# Designing an antibody Fv against a PqqD family protein

The target was an HPr-rel-A system PqqD family protein from Bacteroidota.

Target sequence: MLKIKKNIAISDSGFVFDPGTGDSYTLNPTGLEIIQLIKSGKSYEEILQEMSAKYEMDGESFERYFYDFTSMLKQMRLTENHGED

Starting Fv, numbered sequentially along each chain: VH: EVQLLESGGGLVQPGGSLRLSCGASGFNLEYIAMSWVRQAPQKGLEWVSGISTYRGYTNYADSVKGRFTISRDNSRNTVYLQMNSLRAEDTAIYYCAKLLGFFYIQSHNNDKDPWGQGTLVTVSS VL: DIVMTQSPDSLAVSLGERATINCKSSQSLQRSNSKDLYLAWYQQKPGQPPKVLISWASTRASGVPDRFSGSGSGTDFTLTINSLQAEDVAVYFCQQHYSFPLTFGQGTRLEIK

Predicted complex (target, then binder):
Amino acid sequence: MLKIKKNIAISDSGFVFDPGTGDSYTLNPTGLEIIQLIKSGKSYEEILQEMSAKYEMDGESFERYFYDFTSMLKQMRLTENHGED
Amino acid sequence: EVQLLESGGGLVQPGGSLRLSCGASGFNLEYIAMSWVRQAPQKGLEWVSGISTYRGYTNYADSVKGRFTISRDNSRNTVYLQMNSLRAEDTAIYYCAKLLGFFYIQSHNNDKDPWGQGTLVTVSS
Amino acid sequence: DIVMTQSPDSLAVSLGERATINCKSSQSLQRSNSKDLYLAWYQQKPGQPPKVLISWASTRASGVPDRFSGSGSGTDFTLTINSLQAEDVAVYFCQQHYSFPLTFGQGTRLEIK
């Protein structure tokens, strides 16, 4: 289960701040949407259902984009410890 | 610093094969979706292939489908393009670069989107 | 495949003036219920690899000067360079990242008049 660091500040405009590192980031609108769903504790299946229906995207395409995005979050150290998966 | 380096280009006869490599330093390709883009001499850019970080999902331009195979080796921090049944129209400089996706996050501090310098493939008799 | 068409094929603009490059896609680059537009702009200076200028139609990449801006909707997109500088001499490409296969426009060559 992927989790976003608890102390990450995320604005409605897509601005992200990590007070632990002092780093900041910008999300695109769909990136903001997905990170908020992850942060709310929804399962992958719940996120898939909501996002693929909204964007008329098949499950294979969504799976690819979702995990490529969460890989970027891991590289940026915005996720908790990588011990999930 | 973040760098990409393409290698493996050269002169090859039509019908031949080459394997291109894209090595990364300063970041871990395991976490990055990657693509190959080519540019024929004095021409524009053509996207060739892309590879996801997940389950080896790949995509190809129609012009190379069935002849080219993209792959990654995370232990070597390298992405490959195996090119078979090469044709004169495959002559180009080949670049590797980050694959733009549907969801995006940009770091303000150290987010770089490098392209390598490219590697030249010439297919000629 | 989504066809990307740029205009003009080349243009010359005086230093300090505005350059405008247009890009048209054969289908919408906006998914239903999304504000995102899946179009990128690249700059390629002579003898160099391309670099990303703008993604998601209007988001400047890190380090790109404010004089570069992107706009558009649906199928029609514009790259604008306000107050053209000598270092802006390059070929500019648009690219859709909406669906595979990814496709580029044919390029627009920009020169100083």

All structures and binding outcomes described here were computed predictions, and none came from an assay.

## VL CDR1 and VH CDR2

The first variant carried VL D36→E. The aspartate had hydrogen-bonded to target N28 and T30 and rested against P29. Benchmarked against the starting design, the variant ranked higher for predicted binding and became the baseline. The glutamate kept these contacts except the bond to the T30 side chain. Its longer reach may have suited the site, but the contacts did not explain the gain.

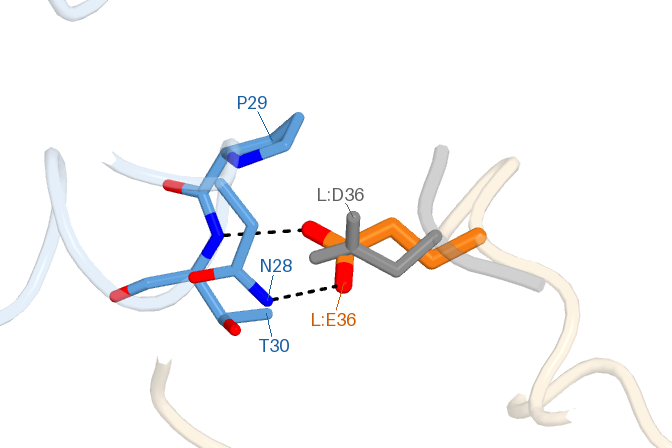
VL D36→E beside target N28, P29 and T30, with the old side chain gray, the new one orange and target residues blue. In every panel, a dashed line is a polar contact in that particular model; only those that persist from model to model count as bonds in the text.

VH Y57→S removed a ring that lay against target E60, E63 and R64 and hydrogen-bonded to E63. The interface was predicted to bind about as well, and the baseline stayed. Serine only grazed R64, suggesting that the ring's contacts were dispensable.

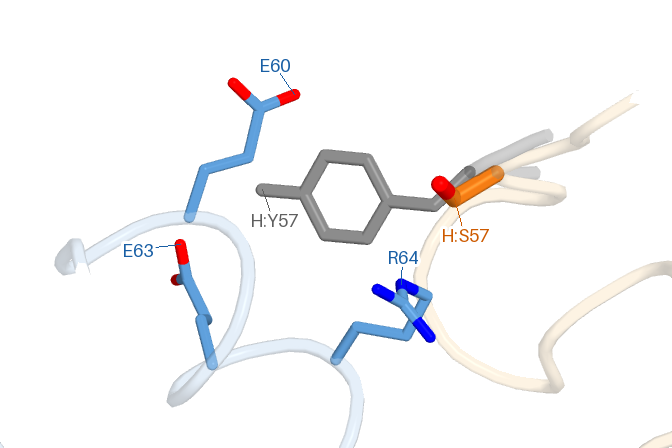
VH Y57→S with target E60, E63 and R64.

VH Y57→S/VH L99→E/VL E36→D repeated that truncation, charged a position with no steady target contact, and restored the aspartate beside target N28. The modelled grip was looser than before. VH E99 found no partner, and VL D36 regained its bond to target T30. Undoing the earlier gain probably contributed, though the new charge may have too.

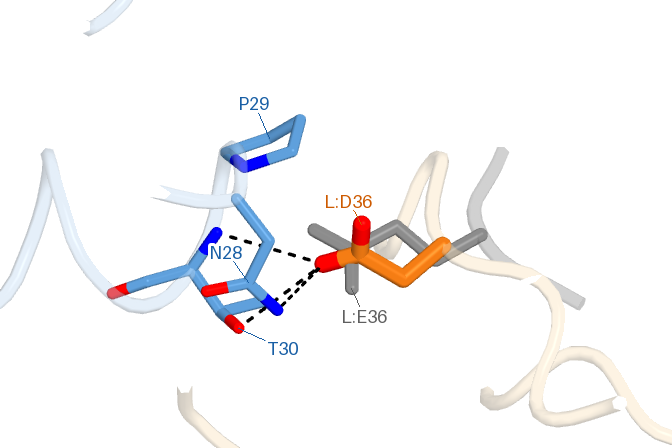
VL E36→D with target N28, P29 and T30.

## The F69 pocket and the helix around D68

VH F103→Y/S107→R altered a phenylalanine nestled among target residues including I34, M51, F62, F66 and F69, and a serine against target Y25. The variant ranked below the baseline for predicted binding. The tyrosine lost touch with target G31, M51 and F62, while the arginine reached M76. A hydroxyl may have been unwelcome in this largely nonpolar pocket, but its effect was not isolated.

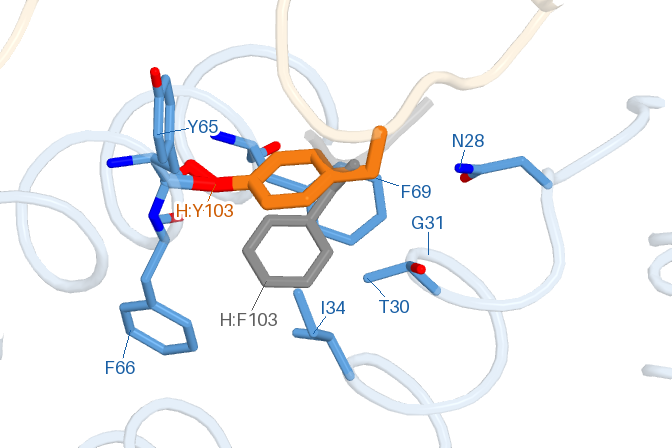
VH F103→Y among target T30, G31, I34, Y65, F66 and F69.

In VH Y31→T/S52→R/S107→I, the tyrosine had touched target S71, K74 and Q75, the first serine had hydrogen-bonded to D68, and the second had met Y25. This interface was predicted to bind far worse. Threonine lost K74, although arginine formed a salt bridge with D68 and isoleucine added M76. Arginine may have been too bulky for a serine's place, despite its complementary charge.

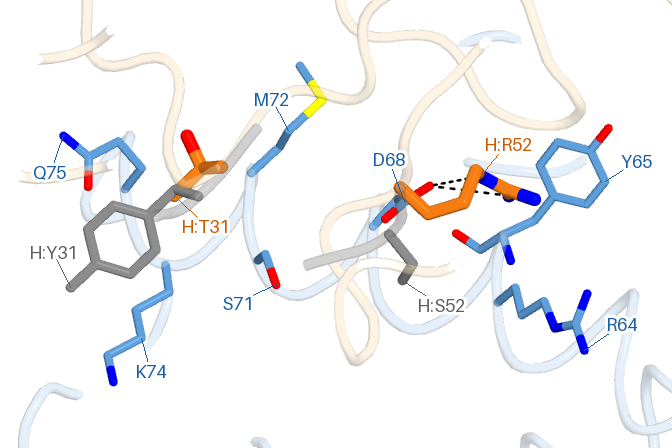
VH Y31→T/S52→R with target R64, Y65, D68, S71, K74 and Q75.

VH Y31→P/VL Y98→W replaced the same tyrosine and another that brushed target Y65. The computed grip was essentially unchanged, so neither substitution was kept. Proline touched target S71, M72 and Q75, and tryptophan made no steady contact. VH position 31 apparently did not require an aromatic ring.

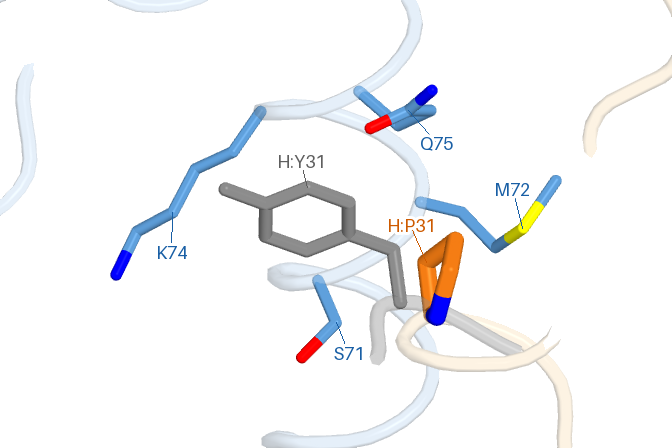
VH Y31→P with target S71, M72, K74 and Q75.

VH A33→F/VL F100→L changed two marginal contacts, alanine near target D68 and phenylalanine near R64 and Y65. Against the baseline, predicted binding ranked lower. The new ring pressed on D68 and leucine only skimmed R64, while hydrogen bonds from VH Y57 and VH N59 disappeared. Crowding a carboxylate with a nonpolar ring was one possible cause.

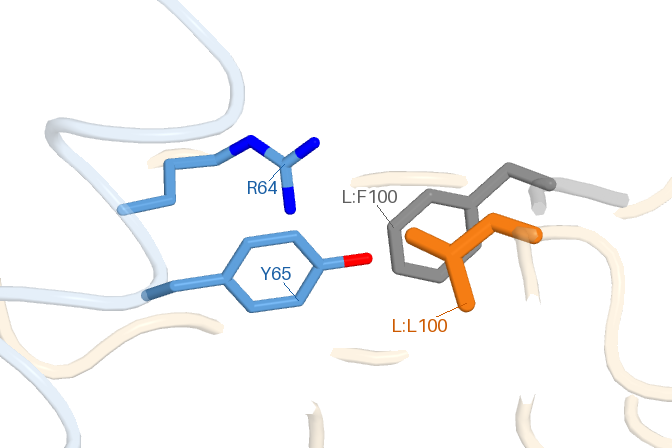
VL F100→L with target R64 and Y65.

## VH CDR3 and the loops around it

VH N28→Q/G101→M/Q106→I involved faint contacts with target Q75 and Y65 and a main-chain pairing with T26, respectively. The modelled interface bound worse. Isoleucine preserved the pairing, the backbone of VH Q28 bonded to Q75, and methionine settled against Y65. These contacts did not explain the decline, though losing glycine's flexibility might have strained the loop.

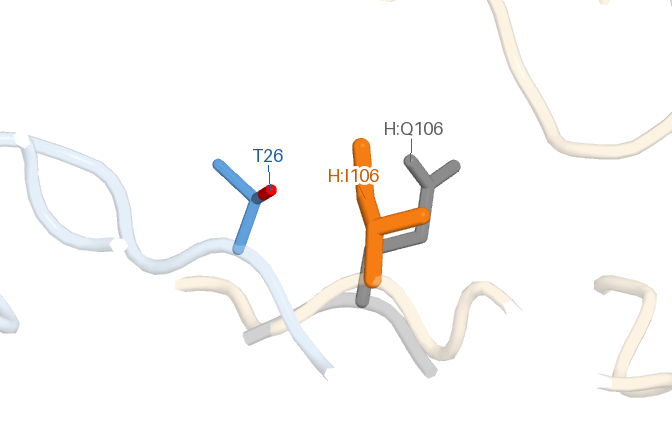
VH Q106→I with target T26.

VH Y54→K/T58→D replaced a tyrosine that hydrogen-bonded to target E63 and leaned on Y67, and a threonine just within reach of R64. The predicted grip was about the same, and the baseline stood. Lysine formed a salt bridge with E63 and still lay along Y67, plausibly an even exchange.

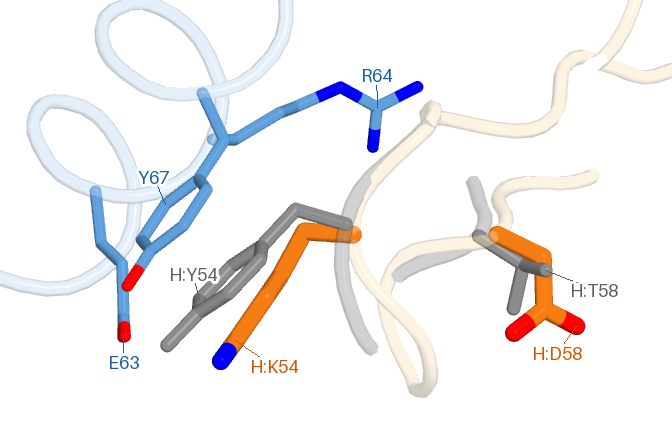
VH Y54→K/T58→D with target E63, R64 and Y67.

VH F103→A/VH Y104→I/VL S32→K changed the pocket phenylalanine, a tyrosine whose backbone bonded to target N28, and a serine close to target K54, Y55 and E56. The variant ranked about level with the baseline for predicted binding and was not retained. Alanine touched only target T30 and F69, isoleucine kept the backbone bonds, and lysine paired with E56. Either filling the pocket mattered less than it appeared to, or the other substitutions compensated.

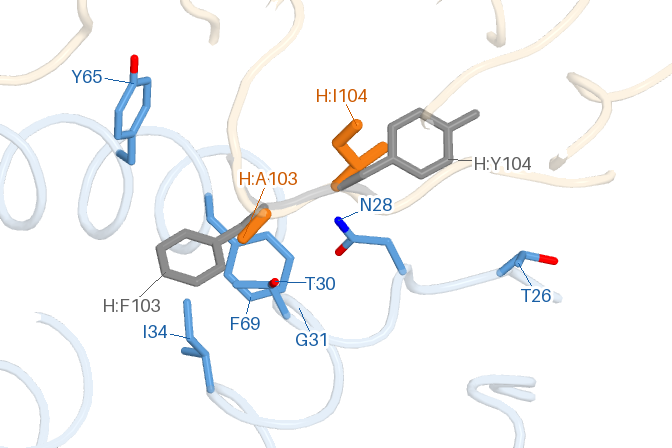
VH F103→A/Y104→I with target N28, T30, I34, Y65 and F69.

## The helical face from E63 to Q75

VH F27→I exchanged a residue that scarcely reached target Q75. The interface was expected to bind no differently, leaving the baseline in place. Isoleucine made equally faint contact, so there was probably little to lose.

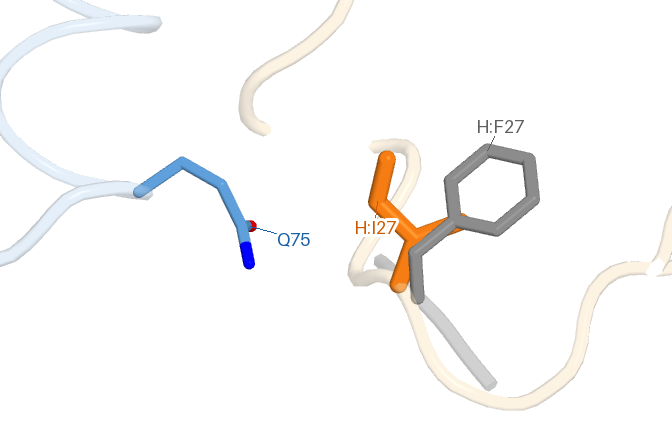
VH F27→I with target Q75.

VH T53→L/Y54→N removed hydroxyl groups that bonded to target D68 and S71 and to E63, respectively. The computed grip was far looser. Leucine retained the backbone bond to D68 but could not replace the side-chain bonds, and asparagine hardly met the target. Neighbouring VH S52 also lost its bond to D68. Disruption of this polar network was the likely cause, though the two substitutions were not separated.

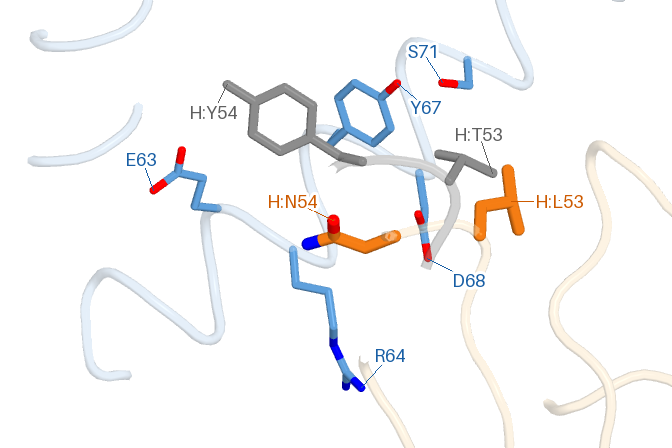
VH T53→L/Y54→N with target E63, R64, Y67, D68 and S71.

VH I32→V shortened a side chain resting on target Q75. It ranked about equally for predicted binding and was not adopted. Valine had no steady target contact, implying that the original one contributed little.

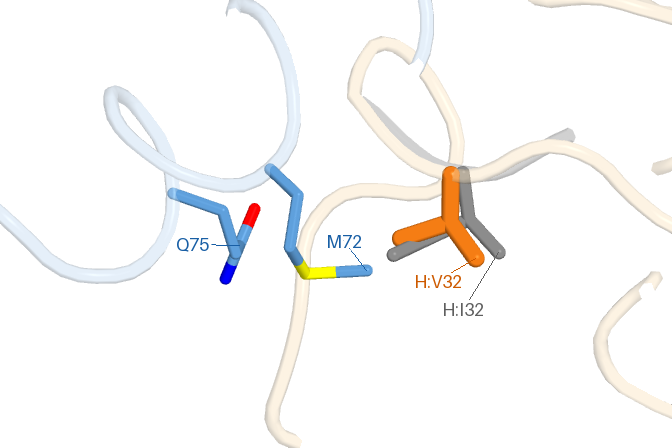
VH I32→V with target M72 and Q75.

VH S52→T/VL R31→S/VL Y38→P altered the serine bonded to target D68, an arginine brushing Y55 and M57, and a tyrosine brushing T30. The interface was predicted to bind much worse. Threonine touched D68 without the hydrogen bond, VL S31 bonded to the target K54 backbone in place of VL N33, and proline made no steady contact. Threonine's methyl group may have misaligned its hydroxyl, or proline may have distorted VL CDR1.

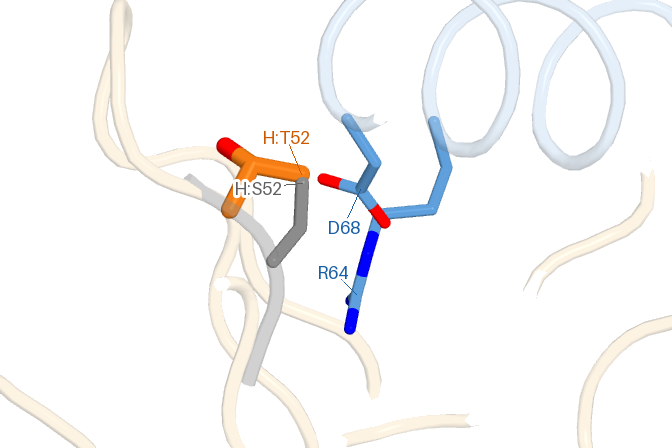
VH S52→T with target R64 and D68.

## The surfaces around T30, Y55 and Q75

VH F27→W/F103→A/Y104→R revisited the faint contact with target Q75, the F69 pocket and the backbone pairing with target N28. The modelled grip was tighter than before, and this variant became the baseline. Tryptophan now rested on Q75, alanine touched T30 and F69, and arginine preserved the backbone bonds. Since the alanine had also appeared in a neutral variant, the larger ring or the arginine may have made the difference, but neither was tested alone.

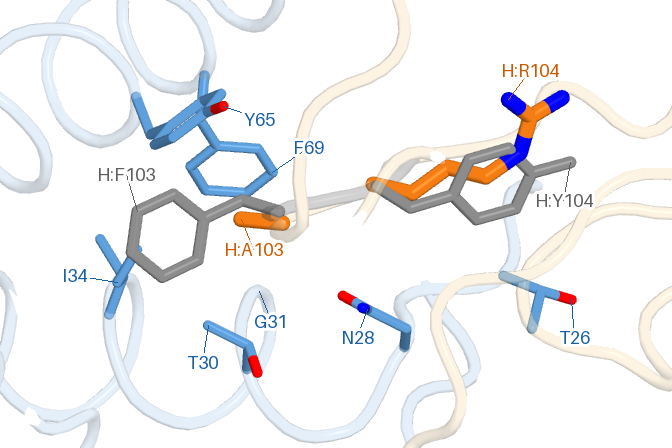
VH F103→A/Y104→R with target N28, T30, I34, Y65 and F69.

VH F102→I/VL S32→K replaced a ring lying against target T30, Y55, M57, F62 and Y65, and a serine that now hydrogen-bonded to E56. Benchmarked against the new baseline, the variant ranked higher for predicted binding, and both substitutions were carried forward. Isoleucine kept all of those neighbours except M57, and lysine formed a salt bridge with E56. Charge pairing may have helped, but the same bridge had appeared earlier without a net gain, so the fit of the smaller hydrophobic residue could also have mattered.

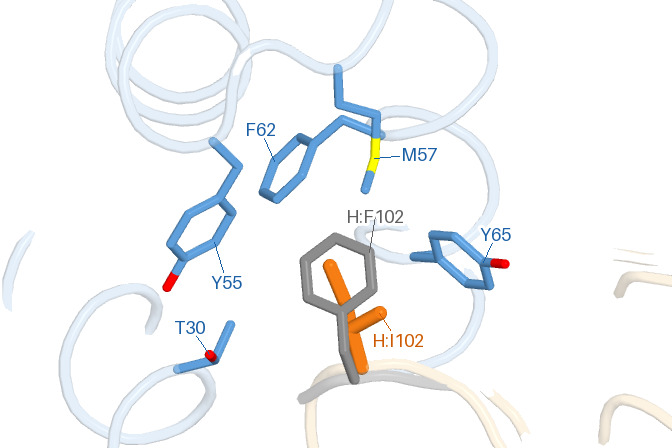
VH F102→I with target T30, Y55, M57, F62 and Y65.

VH Y31→F/VL N33→S/VL S34→D changed the tyrosine on target S71, K74 and Q75, an asparagine bonded to the K54 backbone, and a serine grazing Y55. The computed interface bound about the same, and the baseline was retained. Phenylalanine kept the tyrosine's contacts, the new serine met Y55, and aspartate hydrogen-bonded to target T30 and Y55. Losing the K54 bond and the E56 salt bridge may have offset these additions.

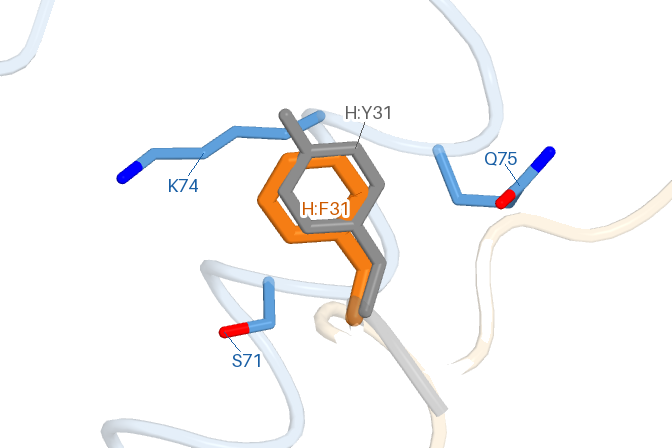
VH Y31→F with target S71, K74 and Q75.

## The interface as a whole

The best design combined VH F27→W/F102→I/F103→A/Y104→R with VL S32→K/D36→E. It ranked far above the start for predicted binding, and its interface was modelled with confidence.

Final sequence: VH: EVQLLESGGGLVQPGGSLRLSCGASGWNLEYIAMSWVRQAPQKGLEWVSGISTYRGYTNYADSVKGRFTISRDNSRNTVYLQMNSLRAEDTAIYYCAKLLGIARIQSHNNDKDPWGQGTLVTVSS VL: DIVMTQSPDSLAVSLGERATINCKSSQSLQRKNSKELYLAWYQQKPGQPPKVLISWASTRASGVPDRFSGSGSGTDFTLTINSLQAEDVAVYFCQQHYSFPLTFGQGTRLEIK

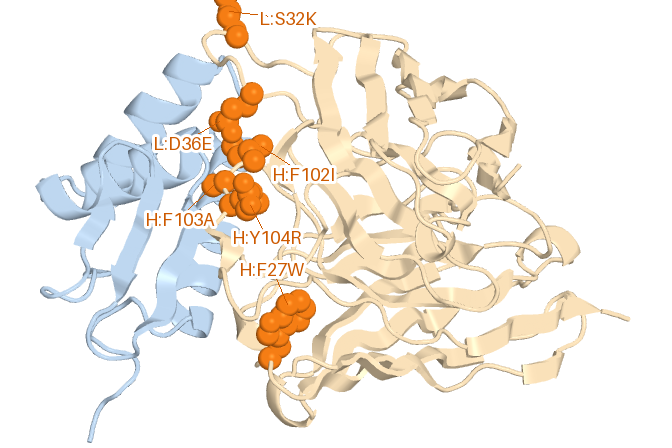
The final complex, with the target pale blue, the binder pale orange and side chains that differ from the start as orange spheres.

The predictions favored small hydroxyl-bearing residues, VH S52 and VH T53, facing target D68. All three large declines involved losing the serine's bond to D68, although each came from several substitutions at once.

In VH CDR3, the favored design paired the backbone at positions 104, 106 and 108 with target N28, T26 and S24. VH I105 covered a hydrophobic patch including target L27, F69 and L73, and VH H108 lay against F15 and Y25, but neither was varied. A nonpolar side chain suited VH 102, alanine sufficed at VH 103 in the combinations tried, and VH 104 accepted quite different residues.

Around this core, the predictions favored glutamate at VL 36 beside target N28, the only gain traced to a single substitution. Lysine at VL 32 near target E56 and tryptophan at VH 27 against Q75 were favored as parts of combinations, while VH 31, 32, 54 and 57 tolerated some change.

On the evidence of combined substitutions, the predictions argued against extra bulk at VH 33, 52 and 53 around target D68, tyrosine in the F69 pocket, large residues at VH 101 or 107, and proline at VL 38. Added contacts alone did not reliably improve predicted binding.